# Side-chain recognition on an actinomycete DNA ligase

How does a small helical protein recognize a surface where arginines, histidines, nonpolar side chains and exposed backbone lie close together? Covering nonpolar groups is generally favorable, but each polar group covered with them needs a partner to replace the water it loses. The target here is an ATP-dependent DNA ligase from Actinomycetes, possibly a single domain of it.

Target sequence: MQSRRKHPIRLTCEAIIAGYVSGSGSAAGGIGSLLLGAHNAAGELVYIGHVGTGFTAKARRELRAKLDELACPDPSFAAAPPRAVAHQATWCRPQLVGDVFYREFTDRLRHPSWRGLRTDKLPHQVSLPGEH

The 74-residue minibinder meets it with two helices and a loop.

Starting binder: PNYYLTEDQIYELQVELHEARFADLRREVRAAVYANGLHDVFGEEDIEILADFDTEEKVQEEINEIIAAVEALN

A model of the two together, with the target as the first chain:
């Protein structure tokens, strides 16, 4: 009765933009990936992954402009993010919230895709996907 | 006939295209990390991140810059 096509799942969460990596190639001049955070039960900002798909070219450039106004020298995460992220990141004050589609979350969003900014949510309202 | 893709169908296409690109780049990044003896510095999560961020050319440039920075510390 059940088919294998029912395995794919698309979940949605809110995520805080805490930084970006510059785009290259067709994404040059915009963001390549957004670096995402959310608050754990203790209220600490935790790195929950990055998202590099789900953007139009226009959206990549518009996000770049907004995020450059929020740039800061240091990450806002409570614990150090992965070394590869830290090496390439432009960090941003964690003020923008958006929706992200994903398959599953353990300590990172798996298969994330960007949906868009949320203006009806404040960063302190953003908790980890599906847990606490 | 349905002439529009659903949000679920669009999402699955985005994931599929990203994963197809990612598989080749991950292989190349891992090979470069191991060939340069950096696997103690760059773990599997770092390899996935580097592969996700761009083209083979940009990934190689980032690896070369990191190698140079690590060598300068020694």
């Amino acid at each position: 009765m059940q088919s294998r096509r029912k395995h794919p799942i698309r979940l949605t969460c809110e995520a805080i933009i805490a930084g970006y990596v510059s785009g290259s190639g067709s994404a040059a001049g915009g963001i390549g990936s957004l670096l995402l955070g959310a608050h754990n039960a203790a209220g600490e900002l935790v790195y929950i992954g990055h998202v590099g798909t789900g953007f139009t070219a226009k959206a990549r450039r518009e996000l770049r402009a907004k995020l450059d106004e929020l740039a800061c020298p240091d990450p806002s995460f409570a614990a150090a993010p992965p070394r590869a992220v830290a090496h390439q990141a432009t960090w941003c004050r964690p003020q923008l919230v958006g929706d992200v589609f994903y398959r599953e979350f353990t300590d990172r969003l798996r298969h994330p895709s960007w949906r868009g900014l949320r203006t009806d949510k404040l960063p302190h309202q953003v908790s980890l996907p599906g847990e606490h | 006939p349905n002439y529009y893709l659903t949000e679920d169908q669009i999402y699955e296409l985005q994931v599929e295209l990203h994963e197809a690109r990612f598989a080749d780049l991950r292989r190349e990044v891992r090979a470069a990390v191991y060939a340069n003896g950096l696997h103690d510095v760059f773990g599997e999560e770092d390899i996935e991140i580097l592969a996700d961020f761009d083209t083979e050319e940009k990934v190689q440039e980032e690896i070369n810059e990191i190698i140079a920075a690590v060598e300068a510390l020694n």

All structures and effects on binding described here are computed, not measured. Mutations are always in the binder, and each mutant is built from and compared with the reference, the best design so far.

## Helix 1 and the site around target F101

With Y11K and E62D, the complex is predicted to be much more loosely bound. Binder Y11 rests against target R10, F101, Y102 and S113 and hydrogen-bonds to the backbone of R103 and H111, whereas binder E62 only grazes target H87 and Q88. The mutant has no reliable pose. A lysine beside two arginines is a plausible cause, but the mutations are not separated.

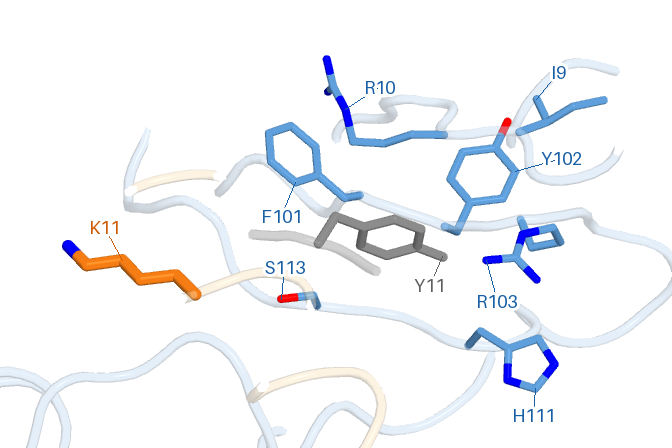
Y11K laid onto the earlier pose near target R10, F101 and R103, with the old side chain gray, the new one orange and target residues blue, as in every close-up. Dashes in these pictures mark polar contacts in a single prediction; the description keeps to bonds found in a majority of the models.

The Y11F substitution greatly enhances predicted affinity. The ring gives up its backbone hydrogen bonds, keeps its packing partners and adds target R103. The pose shifts: binder F42 reaches target H87 and binder E56 bonds to target S33 and G52, while binder E19 slips off target H111. The hydroxyl may have held the binder in a less favorable position. This mutant becomes the reference.

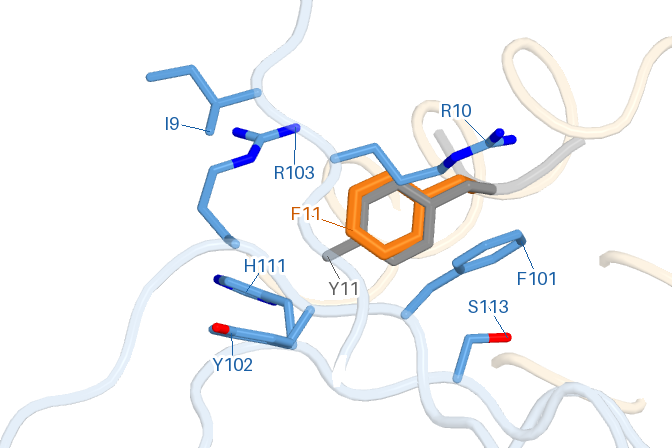
Y11F among target R10, F101, Y102, R103 and S113.

## Helix 2 along target residues 82 to 88

The D46H mutant is classed as strongly affinity-reducing in the prediction. Binder D46 packs against target A84 and hydrogen-bonds to the backbone of R83 and A84; with histidine, no dependable pose emerges. A compact carboxylate suits backbone NH groups, and a larger, mostly neutral ring probably cannot take its place.

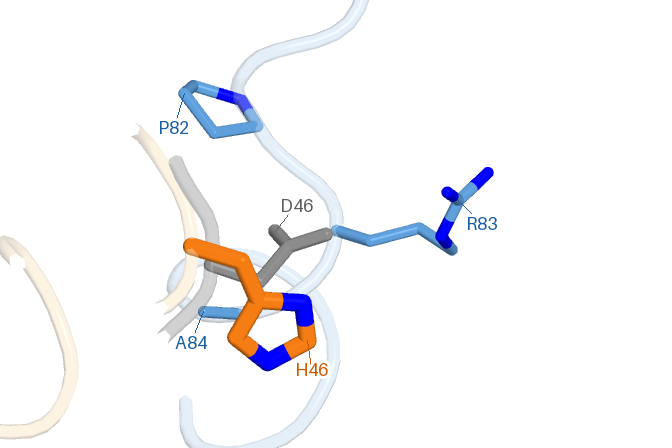
D46H beside target P82, R83 and A84.

With F53V, the modelled complex seems far looser. Binder F53 spans target V21, S33, H50 and Q88, but valine makes no lasting contact, and binder F42 and E56 also lose contacts. Valine is apparently too short, however nonpolar.

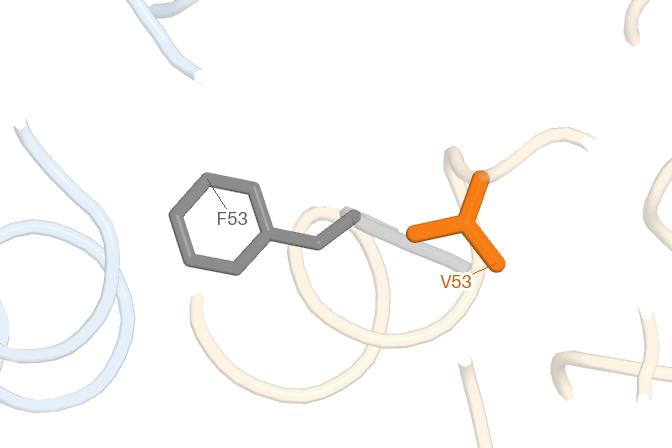
F53V, with the old binder laid onto the new pose and no target residue close enough to draw.

Carrying E12D and D46N, the binder is expected to bind much less readily. The reference's salt bridge from E12 to target R103 and its backbone bonds from D46 give way to an uncertain pose. One mutation shortens a charged side chain and the other removes a charge, and either could be responsible.

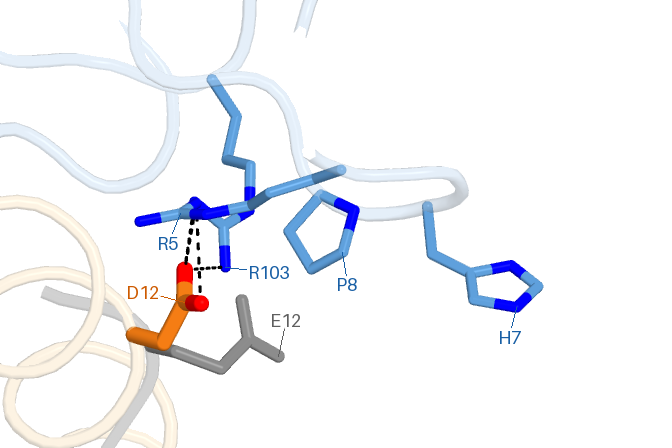
E12D near target P8 and R103.

The F53T substitution sharply reduces predicted affinity. Threonine only brushes target S24 and Q88, leaving the ring's patch behind. The pose shifts, and new contacts, including binder I49 with target H50, accompany losses at binder F42 and E56. As with valine, reach seems to be lacking.

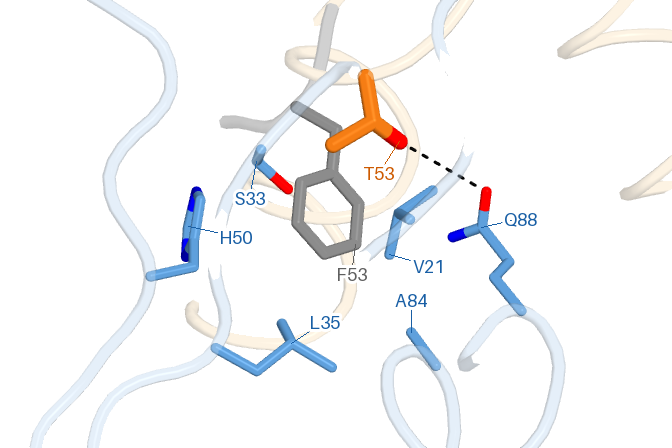
F53T with target V21, S33, H50 and Q88.

The double mutant E19Q, D46F falls in the strongly affinity-reducing class by computation, and its placement is unresolved. Binder E19 has only a glancing contact with target H111, so suspicion falls on position 46, where phenylalanine cannot reproduce the aspartate's hydrogen bonds.

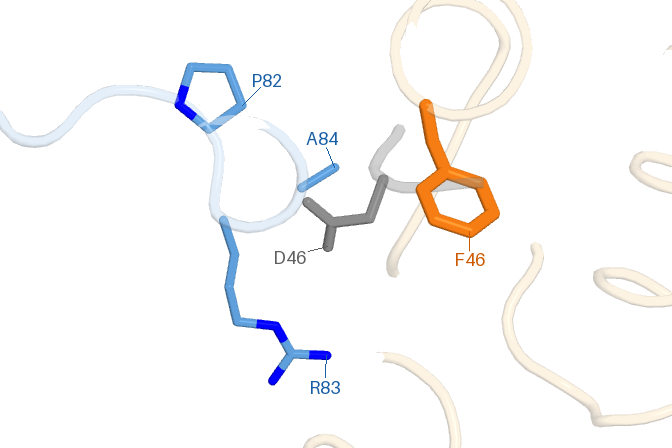
D46F beside target P82, R83 and A84.

## Nonpolar contacts across the interface

With F11V and V41L, the predicted complex is much weaker and has no settled pose. Valine lacks the broad face that binder F11 presents to target F101 and its neighbors. Binder V41 bonds to target R83 through its backbone, which leucine retains, so the lost ring is the likelier cause, though unproven.

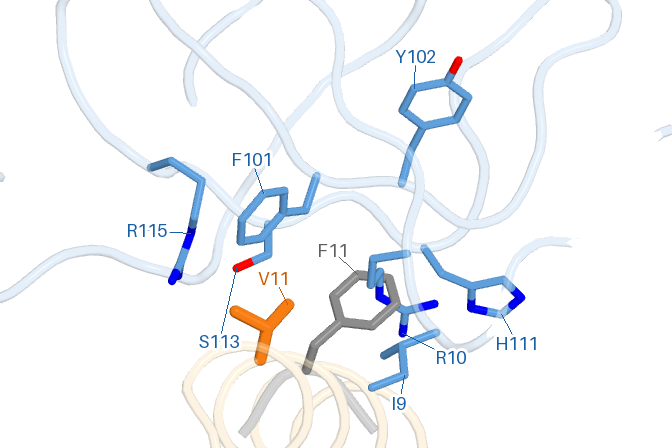
F11V near target R10, F101, Y102 and S113.

Given I49M, the binder is predicted to bind far less readily. Binder I49 nestles against target P82, A84 and V85, whereas the methionine mutant cannot be placed with confidence. Both residues are nonpolar, which suggests that the compact, branched shape matters.

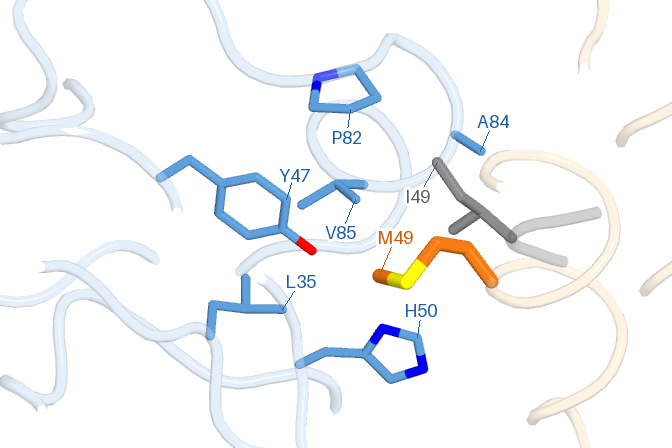
I49M facing target P82, A84 and V85.

Together, F11Y and E19N greatly reduce computed affinity. Tyrosine recovers its bonds to the backbone of target R103 and H111, and position 19 still just grazes H111. The pose shifts, however, and binder V41 and D46 lose their bonds to target R83 while binder F42 leaves target H87. This agrees with the earlier single mutation at 11: local hydrogen bonds may come at the expense of distant contacts.

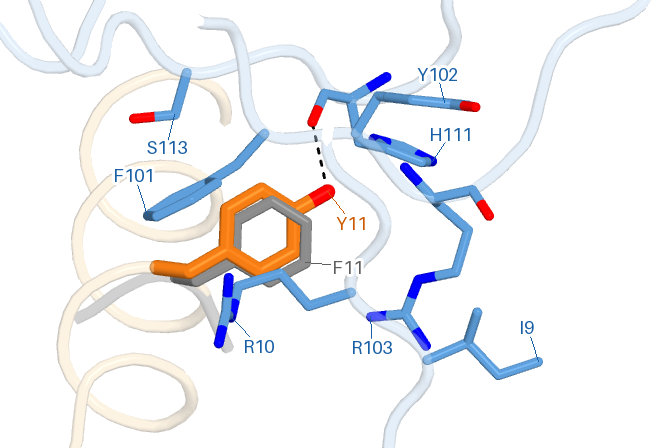
F11Y among target R10, F101, R103 and H111.

## Polar contacts and their neighbors

The E12D, D46E mutant is predicted to be strongly affinity-reducing and yields no trustworthy pose. Both charges survive, but the side chain paired with target R103 is shorter and the one bonded to the backbone of target R83 and A84 is longer. Charge alone appears insufficient at one or both positions.

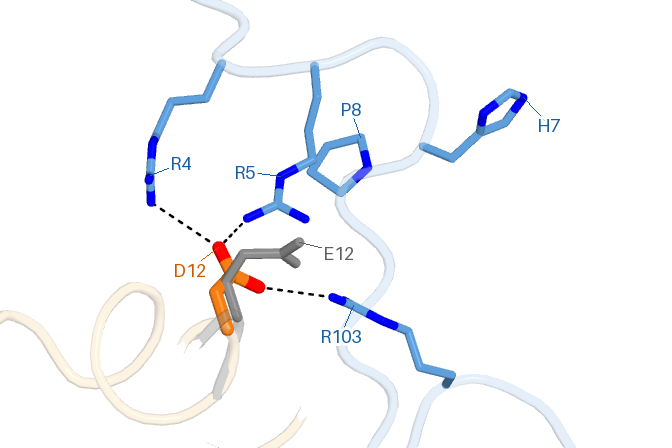
E12D near target R5, P8 and R103.

With F42R and Q60M, the complex is modelled as much looser, its pose undetermined. In the reference, binder F42 lies against target R83 and H87, and binder Q60 against target T53, with a hydrogen bond to the G54 backbone. Arginine could repel R83, and methionine lacks the bonding amide; their shares are unknown.

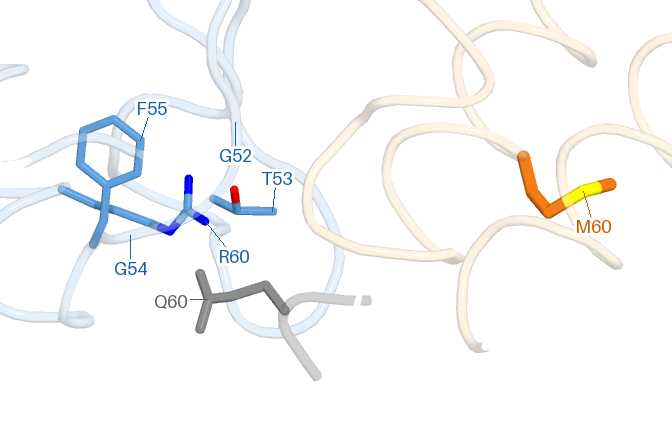
Q60M laid onto the earlier pose near target T53, G54 and F55.

Bearing F11L and E12Y, the binder is expected to engage the target far less readily. Of the ring's partners, leucine keeps only target F101. Tyrosine packs against target P8 and R10 but forfeits the R103 salt bridge. Either loss could contribute.

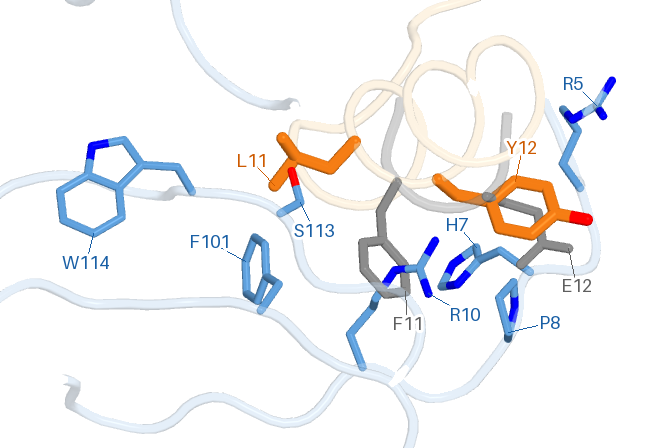
F11L and E12Y with target P8, R10 and F101.

## Helix 2 beside target residues 50 to 53

The F53E substitution steeply lowers predicted affinity. Glutamate touches target H50 and hydrogen-bonds to Q88 but leaves V21 and S33, and binder F42 and E56 again lose contacts. A polar bond seems a poor exchange for the ring's coverage.

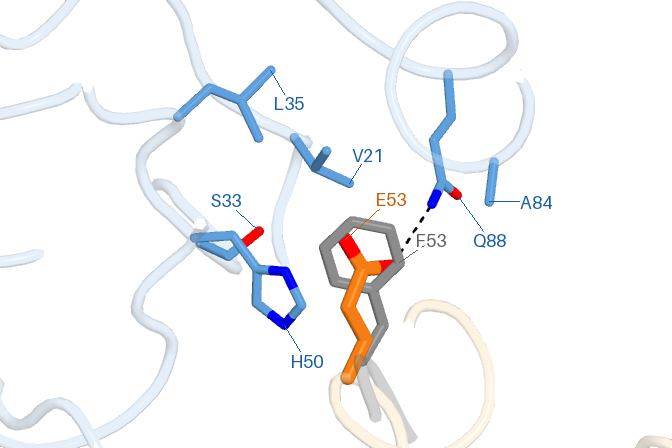
F53E with target V21, S33, H50 and Q88.

For I49W, the computed classification is strongly affinity-reducing. Isoleucine's fit against target P82, A84 and V85 is replaced by no convincing pose. Like methionine, tryptophan may be the wrong shape, and it is much bulkier.

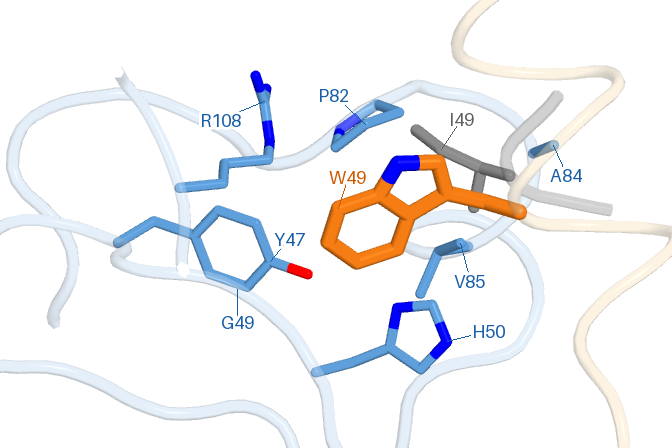
I49W near target H50, P82, A84 and V85.

With E48Q and E56Q, the complex is predicted to be more tightly bound, a clear but not large gain. Position 48 has no persistent target contact before or after. Binder Q56 keeps the bond to the target G52 backbone and the packing on G52 and T53, but loses S33 and V51. Binder F53 adds target V85, and binder E7 trades target R115 for R10. Neutral amides may be cheaper to dehydrate, but the contacts do not clearly explain the gain, and neither mutation is tested alone. Both are kept.

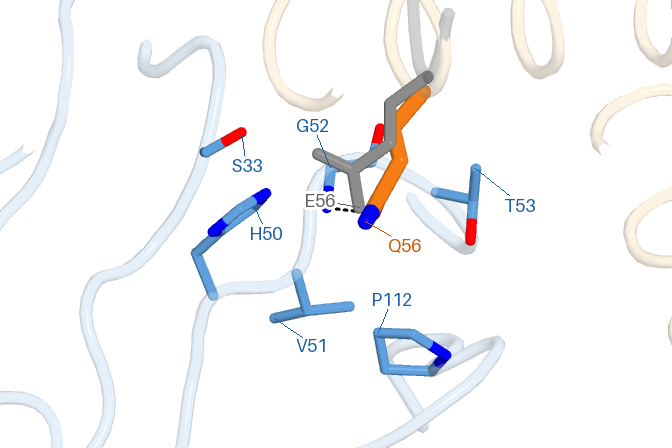
E56Q beside target S33, V51, G52 and T53.

## The interface as a whole

The best design carries Y11F, E48Q and E56Q. Its interface is predicted with confidence, and its computed binding is far better than that of the starting binder.

Final binder: PNYYLTEDQIFELQVELHEARFADLRREVRAAVYANGLHDVFGEEDIQILADFDTQEKVQEEINEIIAAVEALN

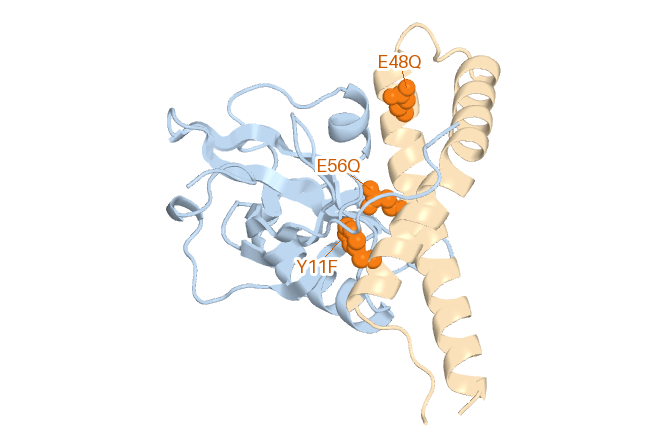
The final complex, target pale blue and binder pale orange, with side chains that differ from the start shown as orange spheres.

The predictions favor phenylalanine at binder position 11, against target R10, F101 and Y102, and at 53, across target V21, S33 and H50. They also favor isoleucine at 49, against target P82, A84 and V85, and aspartate at 46, bonded to the backbone of target A84. Support is less direct, coming from double mutants, for glutamate at 12 facing target R103, phenylalanine at 42, and glutamine at 48, 56 and 60.

They disfavor a hydroxyl on the ring at 11, smaller or charged replacements for either ring, longer or bulkier residues at 49, and every tested substitute for D46. On this surface, fit in shape appears to count for more than added hydrogen bonds.